Tuning a minibinder against a DUF4019 protein

The target is a DUF4019 domain-containing protein from a Verrucomicrobiota bacterium, possibly one domain of the full protein.

Target sequence: MSYAGIVVALAIYGSAATAFGSDDLTSLKGFEQAFRRAHDSHQPAEMERLVCWDGTTSKMRKDMREALRESIRYPIDAIAIYPYAIEARVNGPLKHPNIKPASVFNVRYFSGKEEGHRMIVETRYIIGKKDGRFQFVVGSRRPLSFTHLE

Starting binder, 94 residues: MDKEITIVIPPGEETGKAVIIKIIDEKGRSSSPRVRPVPGSTYIHVVEIEPDIKSVIVEIYVNGKKVASIELPLSPEPATYEINDLIEEAKRRS

Predicted structure:
């Protein structure tokens, strides 16, 4: 049976690189490395593997997938990980999390430079631990005041 | 030293889908930074702008509709605004 073209050749060239496909989601450092690898792959499916989908609606899943797919378009500038309790005190707790929040996973993206403007975006993801493994937490919705603008 | 304006978007279903923020400076230059927030996450836009700019116009669009347009001063001290506060202030000024 012949190997299919480019995929087989890349596997042969990257025999040491296939060892890098193993992620350690049991530690914060391992989760960060898995996130960076998934982000650098530019494959939305790799990002989706880091999410806890338990108890999510179809709308929550669609919104999360769209956000993750868009985020891989931008270089990571910095990642900071800190206790969730700090964020919950400052900016309010996540409503109805699908797993218990443990940490803030703050990602700072370089969004670009346009016409004398340098743009940075920070997304404060929430991560929690389920069965010993870190995953992105998906929270429930809350009403926004935007409904009063009509 | 560049001036900085930060706009915080709290977690919310509506915020995550179609919020567009456009920053327009005194020289007519504009930018619209984009990374969609994830459900349940705080989303933060930081825009660094040349130090000779004294003010910006912030336009906020929700589902393609401009819901706010507000002029904000820029000073050497960084300023942070919550998006709902900007929308309410724009309504007060109109």

The site centers on a target strand running from His117 to Ile126, beside a helix carrying Met64, Glu66, Ala67 and Glu70. The binder lays its fourth strand along that strand, and the preceding loop meets the helix. All structures and binding changes here are computed by modelling each variant, not measured. Each round mutates the working design, the best so far.

Problem: What happens when the binder's loops take G12L and T42W?

Solution: Predicted binding is reduced, and both are dropped. Leu12 rests on target Leu144, which glycine only grazed. Trp42 keeps threonine's hydrogen bonds to target Glu87 and Arg124 and also reaches Asn91 and Arg141. These added contacts do not explain the decline, and neither mutation can be singled out.

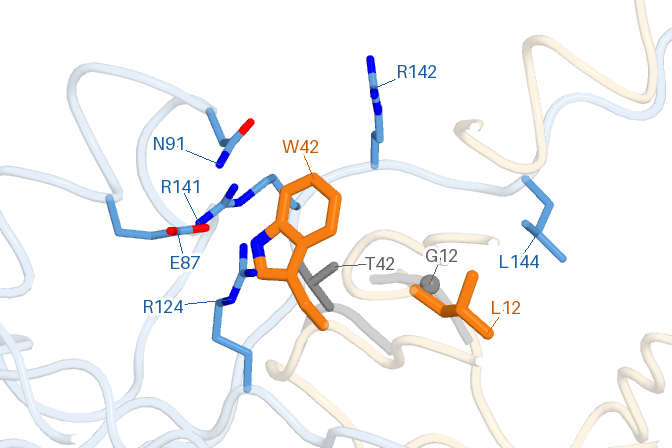
T42W and G12L near target Glu87, Arg124 and Leu144, with old side chains gray, new ones orange and target residues blue. Only one of the repeated predictions is pictured each time, with dashes for its possible hydrogen bonds; the text goes by what most predictions agree on, which may be fewer bonds.

Problem: How does I49Y, in the fourth strand, fare?

Solution: Predicted binding is sharply reduced, so Ile49 stays. Tyrosine touches target His117 as isoleucine did, but binder Ser31 loses its hydrogen bond to that histidine, and both Ser31 and Asp25 stop packing against it. The larger ring probably disturbs the cluster around His117.

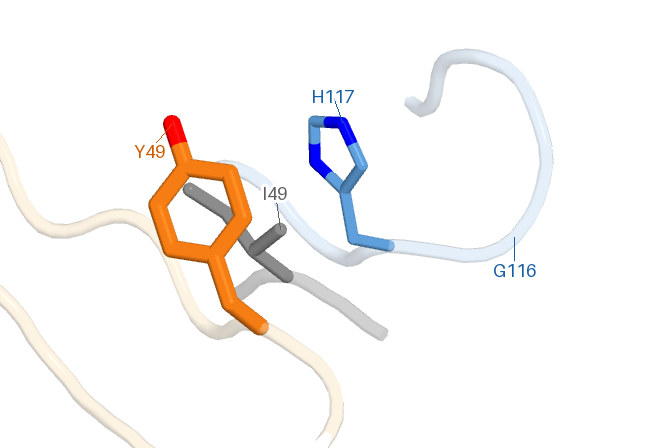
I49Y beside target Gly116 and His117.

Problem: What does R34I do in the loop facing the target helix?

Solution: It reduces predicted binding and is discarded. Arg34 only brushed target Tyr74 and Ser111. Ile34 forms a backbone hydrogen bond to Tyr74, but binder Val35 leaves that ring and Thr42 loses its bond to target Glu87. Removing a positive charge near an acidic helix may also matter.

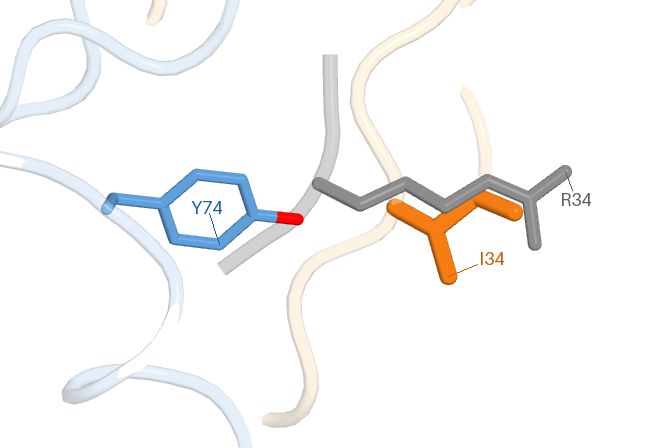
R34I with target Tyr74.

Problem: What follows from the loop mutations G12R and R36D?

Solution: The pair reduces predicted binding and is set aside. Arg12 finds no lasting partner. Arg36 formed a salt bridge with target Glu70, whereas Asp36 puts a negative charge beside it. Repulsion is a plausible cause, though G12R may contribute.

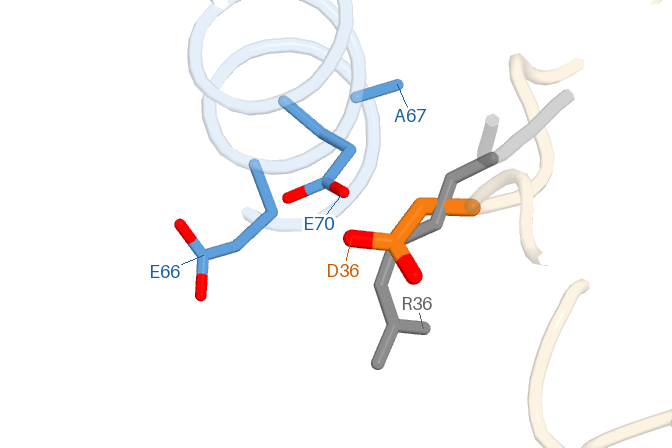
R36D facing target Glu66, Ala67 and Glu70.

Problem: What is the effect of H45I in the fourth strand?

Solution: Predicted binding is improved, and H45I enters the working design. Both side chains only skim target Ile120 and Val121. Elsewhere, binder Arg34 gains a salt bridge to target Glu70 and binder Tyr43 settles on target Thr123, while a few loop contacts fade. Isoleucine, branched close to the backbone, suits strands and may help indirectly by steadying this one.

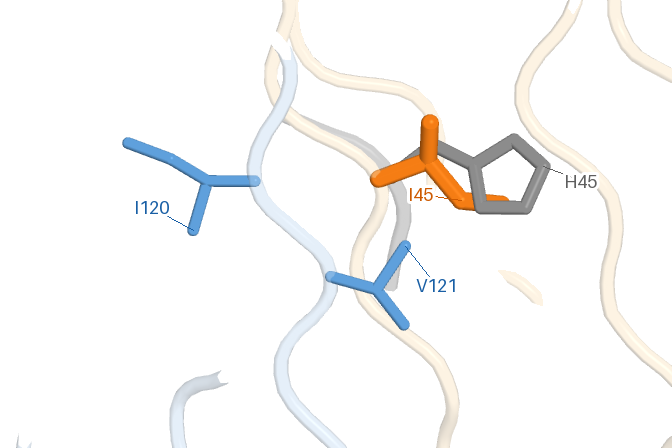
H45I near target Ile120 and Val121.

Problem: How does the design respond to S41I, in the loop before that strand?

Solution: Predicted binding is unchanged, and Ser41 remains. Serine's hydrogen bond to the backbone of target Arg124 gives way to packing against Met64 and Tyr125, and binder Thr42 loses its bond to target Glu87. The polar losses and nonpolar gains may roughly cancel.

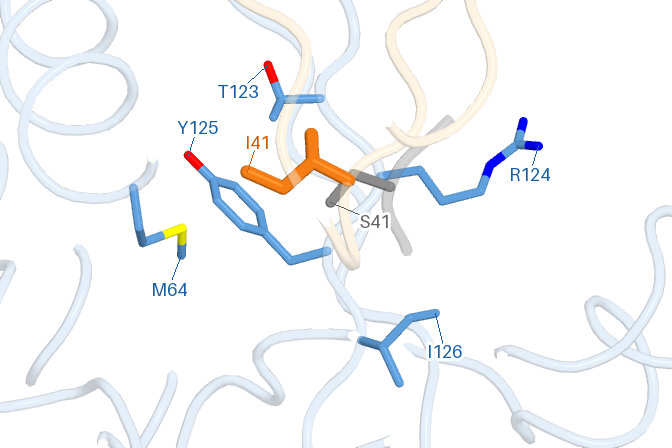
S41I among target Met64, Arg124 and Tyr125.

Problem: What comes of E48M, farther along the strand?

Solution: Predicted binding holds level, so the mutation is not kept. Methionine gives up the salt bridge to target Arg118 but keeps the backbone hydrogen bond and lies against Arg118 and Ile120. The charge pair appears replaceable.

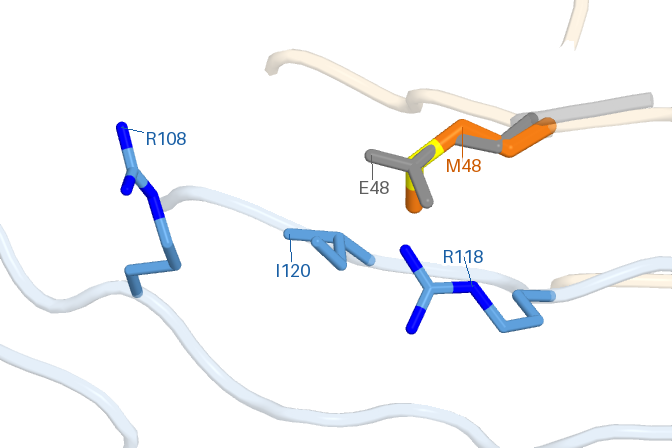
E48M with target Arg118 and Ile120.

Problem: What about E14F in a loop, together with V46I in the fourth strand?

Solution: Together they improve predicted binding, and both join the working design. Position 14 has no stable target contact before or after. Ile46 keeps valine's backbone hydrogen bond to target Ile120 and adds packing against it, while binder Arg36 gains contact with target Glu70. Isoleucine's extra carbon is a plausible help, but the mutations are not tested separately.

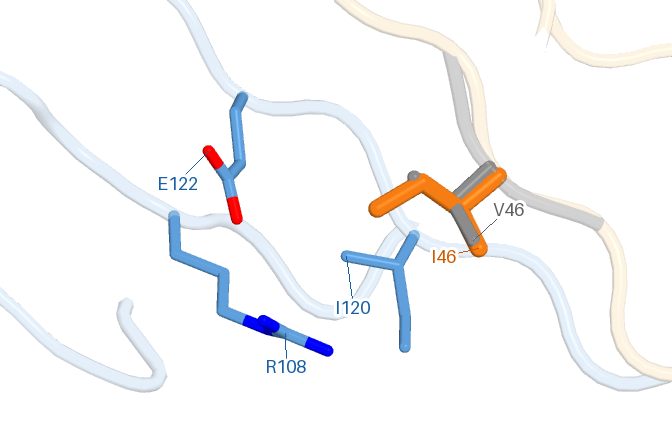
V46I near target Arg108, Ile120 and Glu122.

Problem: Where do R29S, in the third strand, and the loop mutation S41Y lead?

Solution: They leave predicted binding unchanged and are not adopted. Ser29 loses arginine's contact with target Glu115. Tyr41 trades serine's bond to the target Arg124 backbone for one to Val137, and lies against Met64, Tyr125 and Ile126. Binder Ser31 lets go of target His117 as Ser30 moves against it. Again, more packing at position 41 brings no net gain.

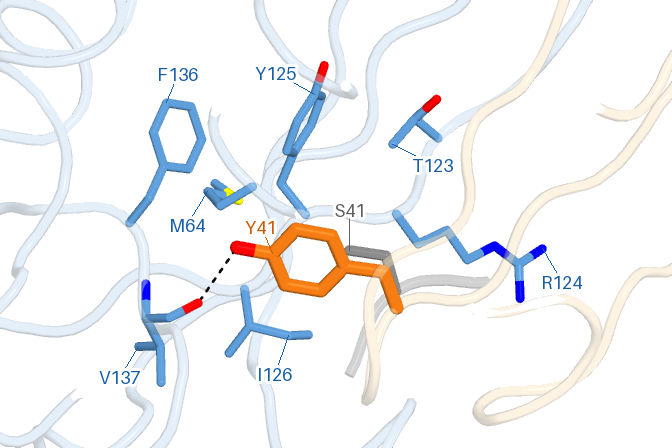
S41Y among target Met64, Tyr125, Ile126 and Val137.

Problem: How do E13F in a loop and E48Q in the fourth strand perform?

Solution: Predicted binding stays about the same, and neither is retained. Phe13, like the glutamate it replaces, has no consistent target contact. Gln48 turns the salt bridge with target Arg118 into a hydrogen bond and preserves the backbone pairing. As with methionine, the charge seems optional.

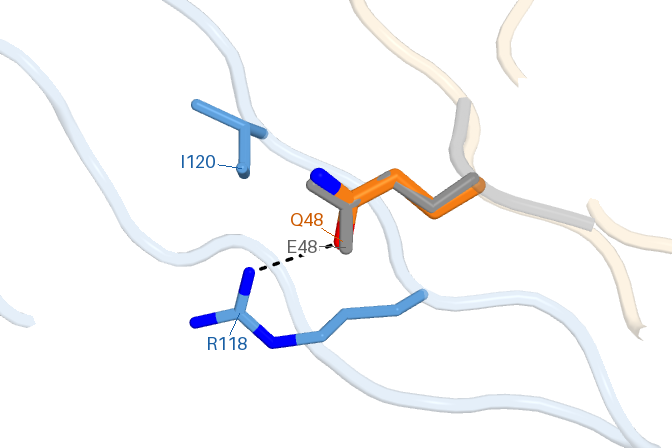
E48Q beside target Arg118 and Ile120.

Problem: What does the fourth-strand mutation I44L bring?

Solution: Predicted binding is essentially unchanged, so Ile44 stays. Leucine keeps the backbone hydrogen bond to target Glu122 but loses isoleucine's packing against Glu122 and Arg124. Binder Arg36 also leaves target Glu70 as Arg34 packs against it. The backbone bond may matter more here than side-chain shape.

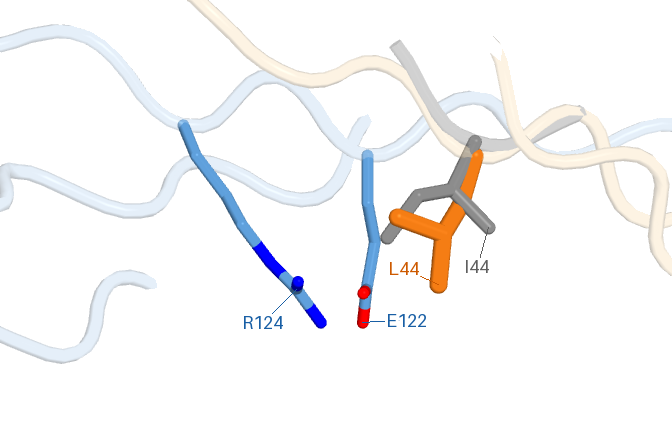
I44L with target Glu122 and Arg124.

Problem: What happens with E50T, just past the strand's end?

Solution: It leaves predicted binding unchanged and is passed over. Threonine, like glutamate, touches target Gly116 and hydrogen-bonds to it backbone to backbone, which requires no charged side chain.

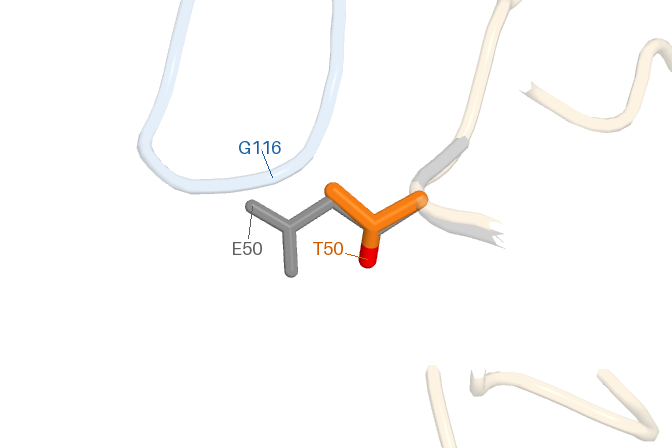
E50T next to target Gly116.

Problem: How do Y43W and E50D, at opposite ends of the strand, fare together?

Solution: Predicted binding is reduced, and the working design stands. Trp43 adds target Val121 to tyrosine's contact with Thr123, but binder Ser41 loses its bond to the target Arg124 backbone. Asp50 loses the backbone bond to target Gly116 and hardly reaches it. Either mutation could be loosening its end of the paired strands.

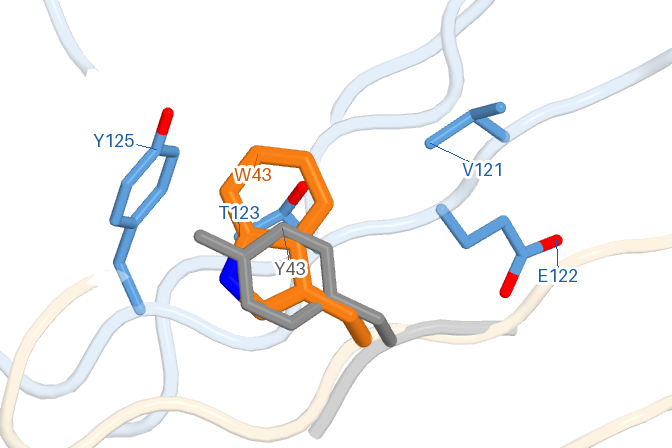
Y43W near target Val121 and Thr123.

Problem: What is the result of the loop mutation R36A?

Solution: Alanine reduces predicted binding, so Arg36 is retained. Arginine lay across target Glu66, Ala67 and Glu70, forming a salt bridge with Glu70, while alanine only grazes the first two. Together with the R36D round, this suggests that a long, positive side chain suits the acidic helix.

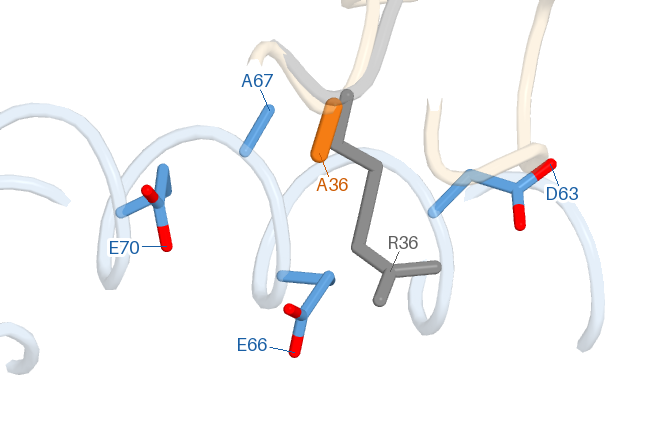
R36A facing target Glu66, Ala67 and Glu70.

Problem: What does Y43H do at the start of the fourth strand?

Solution: Predicted binding is improved, and His43 is carried forward. Histidine rests on target Thr123 as tyrosine did. New contacts appear from binder Val38 to target Thr123, Thr15 to Asp63, and Arg34 to Glu70. The smaller ring may let the loops settle closer, consistent with the decline when tryptophan is tried alongside E50D.

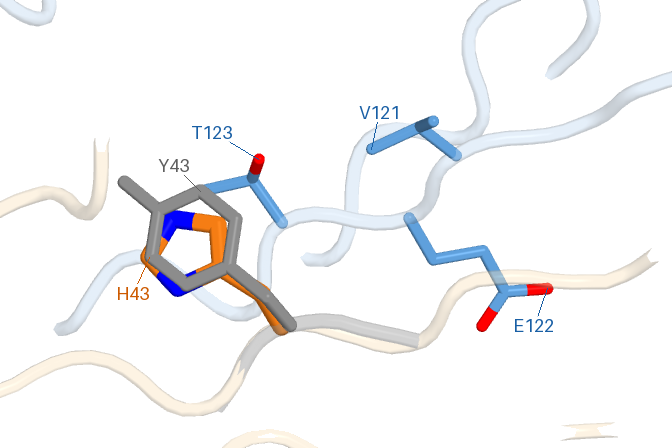
Y43H near target Val121 and Thr123.

The best design combines E14F, Y43H, H45I and V46I. Its predicted binding is greatly improved over the start, and its interface is modelled with confidence.

Final binder: MDKEITIVIPPGEFTGKAVIIKIIDEKGRSSSPRVRPVPGSTHIIIVEIEPDIKSVIVEIYVNGKKVASIELPLSPEPATYEINDLIEEAKRRS

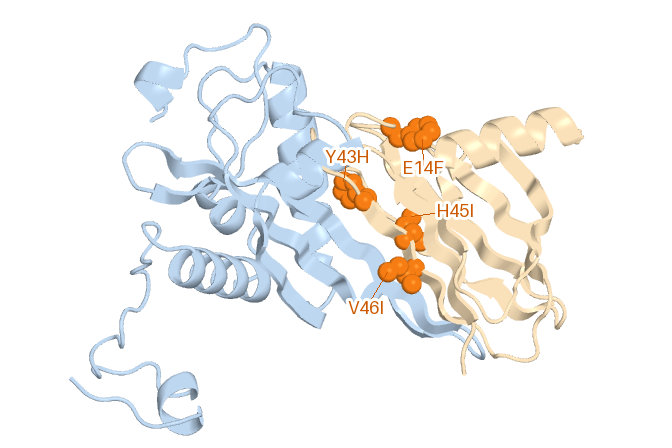
The final complex, with the target pale blue, the binder pale orange and side chains that differ from the start as orange spheres.

Against this target, the predictions favor an unbroken strand pairing, with binder positions 42, 44, 46, 48 and 50 bonded through the backbone to target Arg124, Glu122, Ile120, Arg118 and Gly116. Along it, they favor histidine over tyrosine at 43, isoleucine at 45 and, less certainly, isoleucine at 46, tested only with E14F. Positions 41, 44, 48 and 50 tolerate some substitutions without benefit.

On either side, the predictions favor Ile49, with Asp25 and Ser31, enclosing target His117, and arginines at 34 and 36 facing the target's acidic helix, where the final model pairs them with Glu70 and Glu66. Binder Val38 and Pro39 supply nonpolar cover for target Met64, though neither is varied. The clearest things to avoid are tyrosine at 49 and the loss of either arginine. Tryptophan at 42 or 43, aspartate at 50 and large residues at 12 are suspect, but appear only in paired mutations. Extra contacts alone do not ensure better predicted binding.